# Editing a minibinder against a Rothia SRPBCC domain-containing protein

Target sequence: MDLFSHQPKVETVPLPATKHHTHAVFAELSLPFEEIWQGFTAYTHLWWPQQLRQEPTSHIEISSEYLLEQNEDGENTLLGQTVHYVPGDVVAVRFHEETAPDLHAVFPNGLSFTFDIGDATLPSIVEVSTGILAPREISADADLGLAGEPATGLAEHILSAFARFMGKTQAVKVEEL

Starting binder sequence: SEEEIIEELIAIAKALEALLLYYLRNFPDDEDDEEFQYVASLYREVMRELAERAGYYPGFFRR

Here is the predicted structure of the unmutated complex.
Amino acid sequence: MDLFSHQPKVETVPLPATKHHTHAVFAELSLPFEEIWQGFTAYTHLWWPQQLRQEPTSHIEISSEYLLEQNEDGENTLLGQTVHYVPGDVVAVRFHEETAPDLHAVFPNGLSFTFDIGDATLPSIVEVSTGILAPREISADADLGLAGEPATGLAEHILSAFARFMGKTQAVKVEEL
Amino acid sequence: SEEEIIEELIAIAKALEALLLYYLRNFPDDEDDEEFQYVASLYREVMRELAERAGYYPGFFRR
């Protein structure tokens, strides 16, 4: 019946004895969206963390189909598959355990980058969330929070690398929800 | 000439990209690296100029 649904995990899940300790990890970027998207997708190799590559000199590409690593010898390694690739909305990736074990261990259900386009008075927001988030037009309520220090820390690491490439004034924020 | 300007921008872009890769290889966790951020901003400006003048695509200098 419901192939695609959002679950407000905090409010609709009965958690009588346990509270969620979740964090929002996001960057506020005062740049035109076209530059943000280009930096994220076209120049991924210039910011993707070196620690998450199999070889430090490898090229990294996020496309509509793959998260791909290519070394200097031209050998390709599939680090993950892109599940959603919607400009101005979401890039969602599911990682392969064998080739991206650190990412898979922390994000076994995938990782999503969501984009909230700003305007002349508001910065654009790029946020990292666990799991595969549907495009906004399909989903009314996305659970964007990250639970646990490994997920929050790795999300912050990845997003900080991107923010550094995008400019001096952009800072990654970690906020408890 | 326009072609000479484009050739100079390409040379600058290649040099900036090589410098960014050098920083990534040697200083991978420097979140406060003002030099990296400055070079990255210059690179993005040069690539924007190349796109306006000549068109470009991802991986243009990977050869």

The target was an SRPBCC domain-containing protein from Rothia, and the binder was a 63-residue minibinder. The binder's first helix set Glu17, Leu20, Leu21 and Leu24 against target Leu46. Its second helix lay across target Tyr43, Leu46, Arg164, Phe165 and Met166, with salt bridges to Glu35, while the connecting loop reached target Gln51 and Arg164.

Nothing here was measured: every structure and outcome is a computed prediction. Each mutant was built on and compared with the best design at that point, called the template.

## The helices and their connecting loop

The binder edit p.Tyr48 replacement of arginine, p.Arg48Tyr, was predicted to be tolerated, leaving the template unchanged. Arg48, in the second helix, had formed a salt bridge with target Glu35. The uncharged tyrosine found no lasting partner, and binder Arg44 lost its own bridge to Glu35. Charge pairing there appeared dispensable.

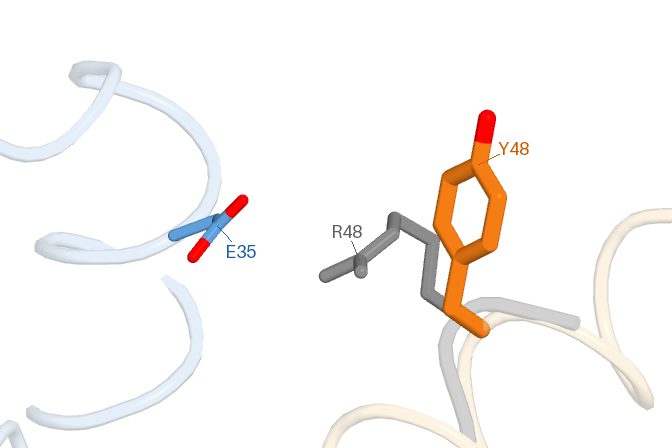
The p.Arg48Tyr edit beside target Glu35, with the old side chain in gray, the new one in orange and the target in blue. These views use one predicted model apiece and draw its polar contacts as dashes; the text follows the consensus of the predictions, so the two can differ.

Combining p.Glu17Val with p.Glu31Ala gave a large predicted loss. Binder Glu17 had rested on target Leu46, while Glu31 in the loop only grazed target Ser160 and Arg164. The mutant could not be placed reliably on the target. Valine is shorter than glutamate and less suited to a helix, which may have mattered, but neither edit was tried alone.

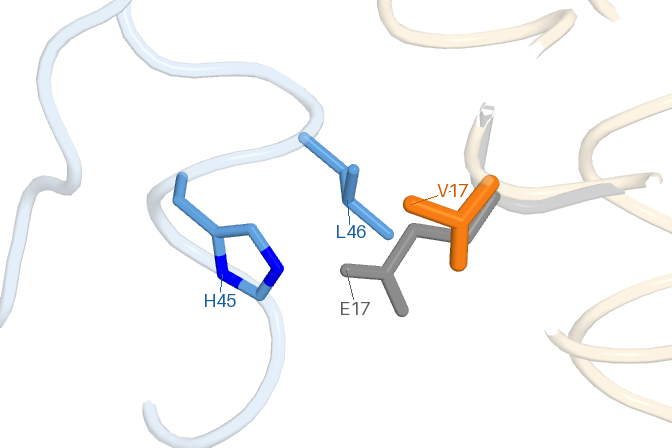
The p.Glu17Val edit, overlaid on the template's pose, near target His45 and Leu46.

Further along the first helix, p.Leu24Tyr was predicted to be severely damaging. Leu24 had made a hydrophobic contact with target Leu46, and with tyrosine no dependable binding arrangement emerged. The longer, rigid ring and its polar hydroxyl probably did not fit a space that suited leucine.

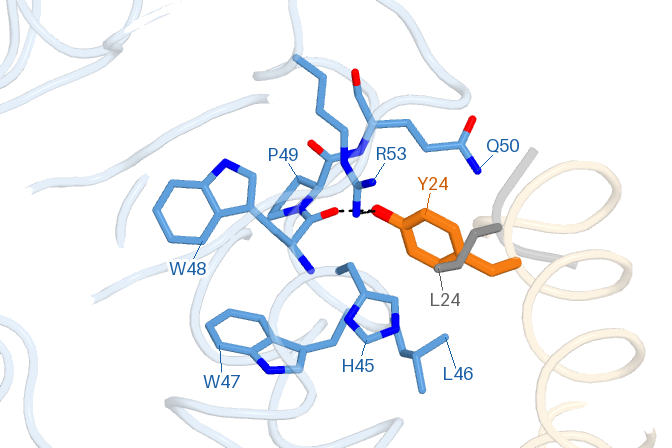
The p.Leu24Tyr edit among target residues including Leu46, Trp47 and Pro49.

The mutant carrying p.Asp29Thr and p.Tyr43Ser showed a predicted loss. In the binder's loop, Asp29 had hydrogen-bonded to target Gln51, whereas threonine held no steady contact. In the second helix, binder Tyr43 had covered the target's Tyr43 and Leu46, but serine only brushed Leu46. The binder shifted, its Asp30 and Gln37 making new contacts with target Arg164. Losing the aromatic surface is a plausible cause, though the loop edit may have contributed.

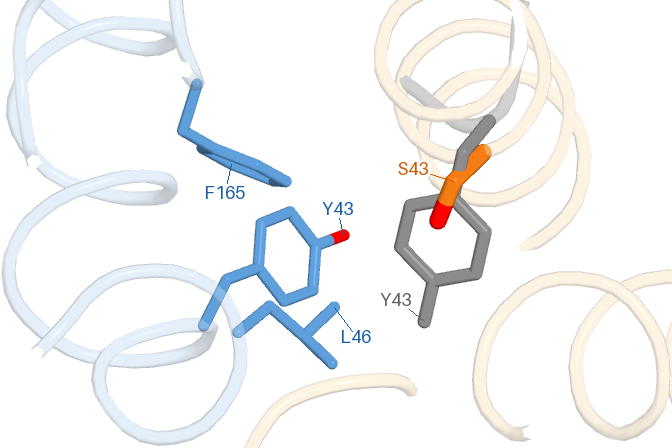
The p.Tyr43Ser edit facing target Tyr43, Leu46 and Phe165.

## The interface edges near target Gln38, Gln51 and Arg164

Late in the second helix, p.Ala51Ile brought a predicted gain, and this mutant became the template. Alanine had made no persistent contact, while the larger isoleucine just reached target Gln38. Elsewhere, binder Asp33 gained a salt bridge with target Arg164. Extra nonpolar surface at the edge may have helped, although so light a touch hardly explains the result.

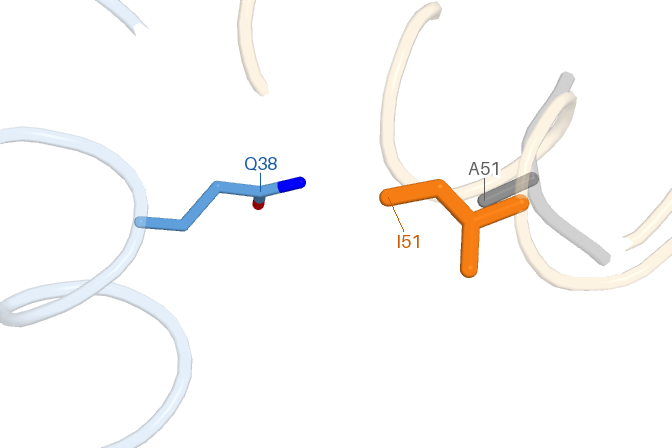
The p.Ala51Ile edit next to target Gln38.

Together, p.Asp29Gln and p.Phe36Gln were predicted to be neutral and were not kept. Binder residue 29 traded its hydrogen bond to target Gln51 for contact with Pro49 and Gln50, bonding to the backbone of Gln50 and, through its own backbone, to Arg164. In the second helix, Phe36 had leaned on target Arg164 and Phe165, but glutamine engaged neither. Binder Asp30, Asp33 and Gln37 also lost contacts with Arg164. The new loop contacts may have offset these losses.

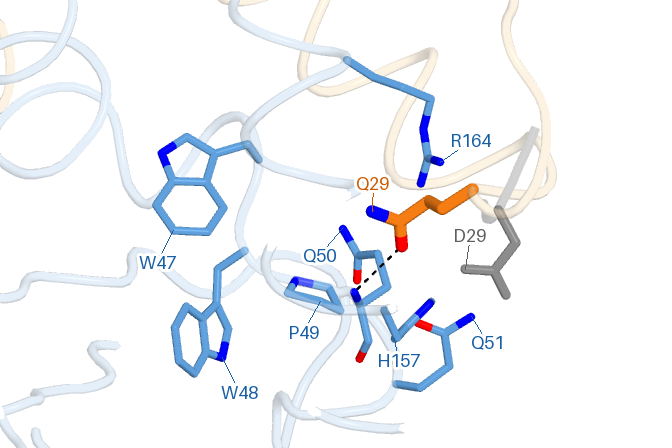
The p.Asp29Gln edit with target Pro49, Gln50, Gln51 and Arg164 among its neighbors.

Pairing p.Asp29Glu with p.Arg63His made little predicted difference, so the template stood. Binder Glu29 kept the hydrogen bond to target Gln51, and its longer chain reached His157. At the binder's C terminus, histidine lay against target Gln70 and hydrogen-bonded to it, where arginine had only skimmed it. Binder Asp30, however, lost its backbone bond to target Arg164. New contacts did not automatically make a better design.

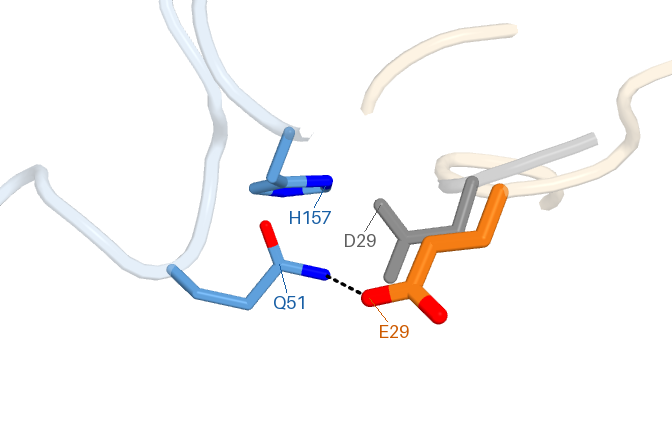
The p.Asp29Glu edit near target Gln51 and His157.

The edits p.Gln37Glu and p.Arg48Lys were predicted to be jointly tolerated, but were not carried forward. Binder Glu37 rested against target Arg164 as glutamine had, without forming a salt bridge despite its charge. Lys48 lay against target Glu35 and preserved that position's bridge, while binder Arg44 lost its bridge to Glu35. The similar lengths of the old and new side chains may explain the even result.

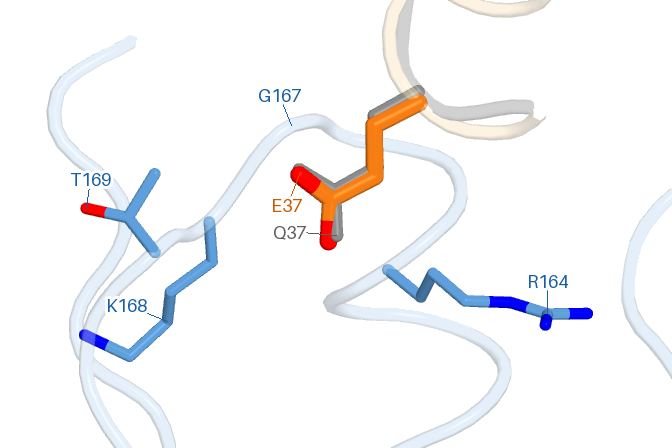
The p.Gln37Glu edit beside target Arg164, Gly167, Lys168 and Thr169.

## The second helix across target Phe165 and Tyr43

With p.Arg44Tyr came a large predicted loss. Binder Arg44 had stretched over target Phe165 and Met166, hydrogen-bonded to their backbones and paired with Glu35. The mutant had no trustworthy placement. Arginine combines a flexible nonpolar stem with a tip rich in hydrogen-bond donors, which tyrosine presumably could not imitate.

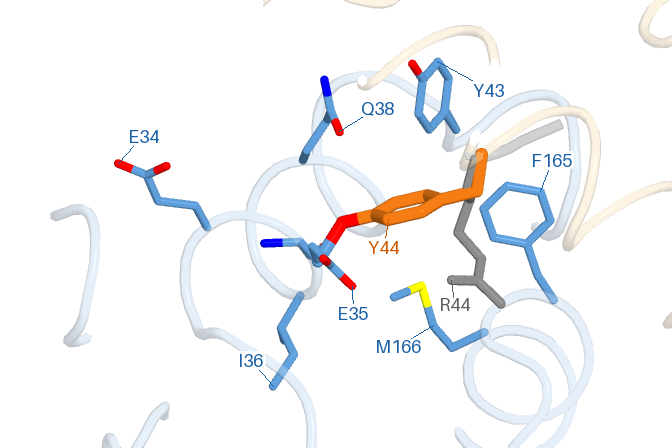
The p.Arg44Tyr edit amid target residues including Glu35, Tyr43, Phe165 and Met166.

One helical turn earlier, p.Ala40Ile was predicted to be highly damaging. The methyl group of binder Ala40 had sat directly on target Phe165, and with isoleucine the complex became uncertain. Unlike Ala51, this alanine was already in contact with the target, so there was probably no room for a branched side chain.

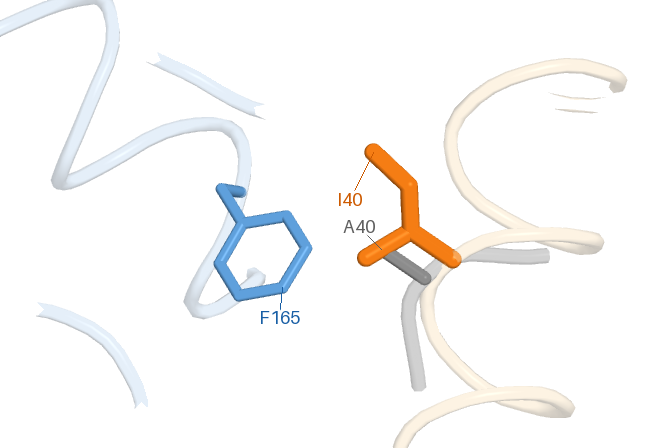
The p.Ala40Ile edit opposite target Phe165.

Back at binder position 44, p.Arg44Phe produced a steep predicted loss, with no credible bound arrangement. Phenylalanine offered nonpolar surface to target Phe165 and Met166, but its ring could not replace arginine's hydrogen bonds to their backbones. Hydrophobic bulk alone seemed insufficient here.

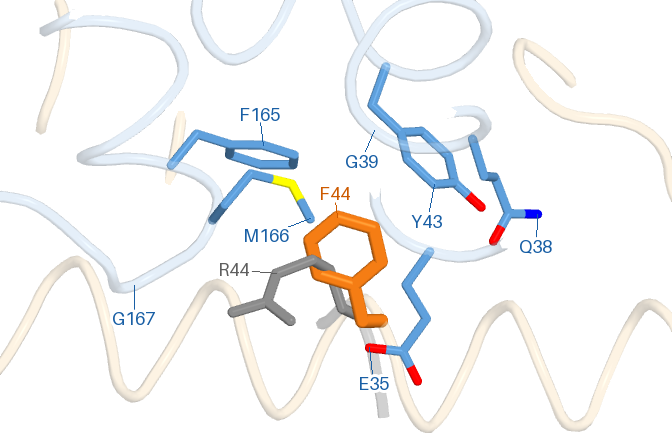
The p.Arg44Phe edit with target Glu35, Phe165, Met166 and nearby residues.

The combination of p.Tyr43Asp and p.Arg44Val was predicted to be strongly damaging, and the binder's position was left unresolved. Aspartate put a charge where the binder's ring had met target Tyr43 and Leu46, while valine lacked the reach and donors to bond with the target backbone at Phe165 and Met166. Either edit could have been responsible.

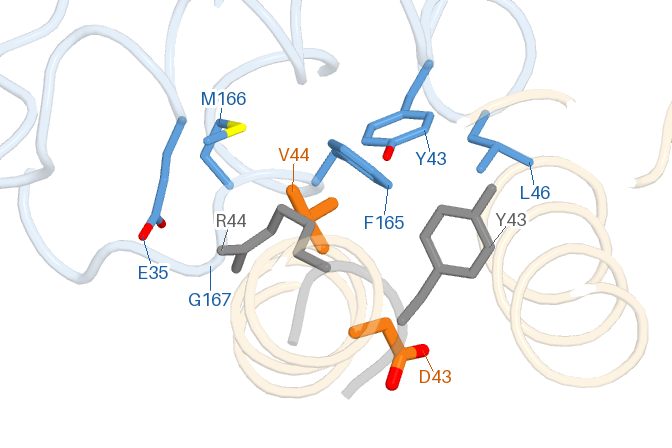
The p.Tyr43Asp and p.Arg44Val edits, overlaid on the template's pose, near target Tyr43, Leu46, Phe165 and Met166.

On its own, p.Phe36Met caused a large predicted loss. Methionine kept the contact with target Arg164 but gave up the one with Phe165, suggesting that ring-against-ring packing was valuable. Yet glutamine had been tolerated here alongside p.Asp29Gln, so the ring was not essential in every setting. That loop edit may have compensated.

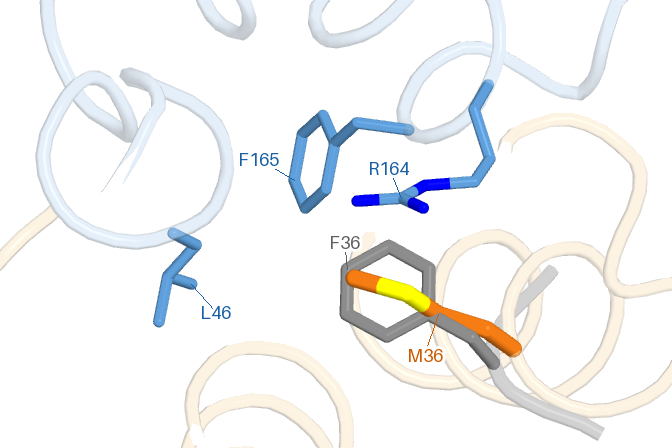
The p.Phe36Met edit near target Leu46, Arg164 and Phe165.

For p.Phe36Val with p.Met47Ala, the predicted loss was large, and no convincing complex emerged. Binder Phe36 had contacted target Arg164 and Phe165, and Met47 had lain on target Tyr43. Shortening both probably left gaps along the helix face, though their separate shares are unknown.

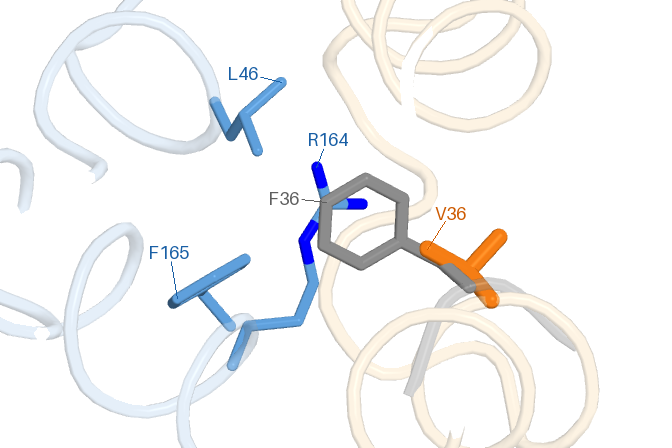
The p.Phe36Val edit, superimposed on the template's pose, with target Leu46, Arg164 and Phe165.

## Around target Glu35, Gly167 and His45

The p.Arg48Met edit was predicted to be tolerated, without displacing the template. Methionine lay against target Glu35 but could not pair with its charge. The bridges from binder Arg44 to Glu35 and from binder Asp33 to target Arg164 also disappeared. As with tyrosine, position 48 seemed not to need a positive charge.

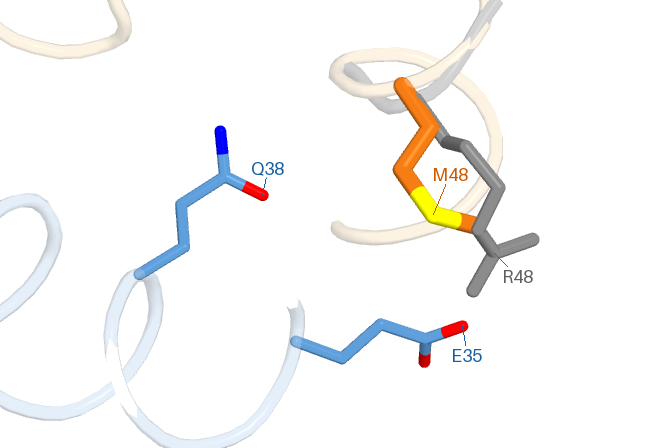
The p.Arg48Met edit beside target Glu35 and Gln38.

Introducing p.Glu31Pro and p.Gln37Thr was predicted to be advantageous, and both entered the template. In the binder's loop, Glu31 had by then no stable contact, whereas proline lightly touched target Ser160, Arg164 and Lys168. Binder Gln37 had simply rested on Arg164, but threonine hydrogen-bonded to that residue's backbone and nestled against target Gly167. The salt bridge from binder Asp33 to Arg164 was lost. Proline may have stiffened the loop, and threonine's short reach may have suited the nearby backbone, but neither edit can be credited alone.

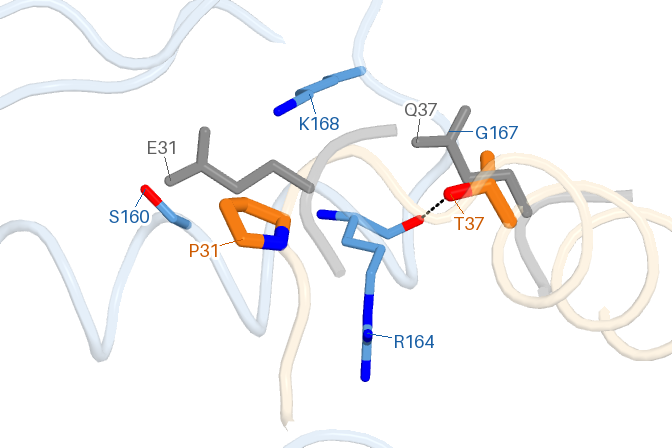
The p.Glu31Pro and p.Gln37Thr edits with target Ser160, Arg164, Gly167 and Lys168.

In the first helix, p.Glu17Asp led to a predicted loss. In this template, Glu17 both hydrogen-bonded to target His45 and lay against Leu46. Aspartate kept the bond but lost the Leu46 contact, and a new salt bridge from binder Arg62 to target Glu61 did not make up the difference. Since the charge was unchanged, glutamate's extra methylene probably mattered.

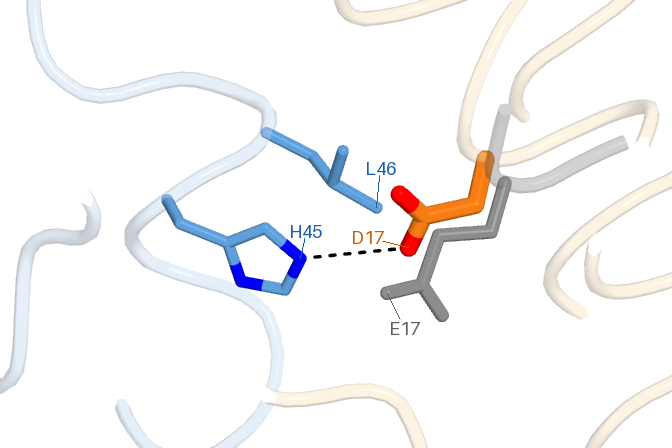
The p.Glu17Asp edit next to target His45 and Leu46.

## The interface as a whole

The best design overall carried p.Glu31Pro, p.Gln37Thr and p.Ala51Ile. It showed a large predicted gain over the start, with a confidently modelled interface.

Final binder sequence: SEEEIIEELIAIAKALEALLLYYLRNFPDDPDDEEFTYVASLYREVMRELIERAGYYPGFFRR

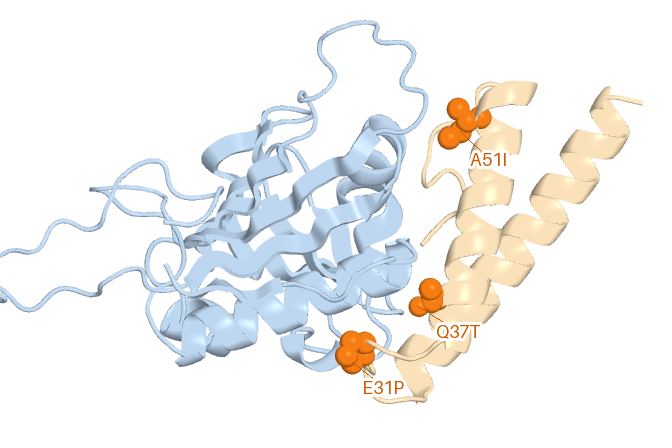
The whole final complex, with the target in pale blue, the binder in pale orange and side chains that differ from the start as orange spheres.

The predictions favored a close fit around target Leu46, supplied by binder leucines at 20, 21 and 24 and a glutamate at 17, long enough to touch Leu46 while bonding to target His45. Across target Tyr43 and Phe165, they favored binder Phe36, a small Ala40, and Arg44, whose bonds to the target backbone remained in the final design although its salt bridge did not. Large, mostly nonpolar side chains at binder 43 and 47 also appeared useful, though these were changed only in paired edits.

The edges were more forgiving: binder position 48 accepted varied chemistry, and the predicted gains came from isoleucine at 51 and from proline at 31 together with threonine at 37. The predictions argued against extra bulk at 24 or 40, aromatic rings at 44, a shorter side chain at 17, and stripping the second helix of its large contact residues.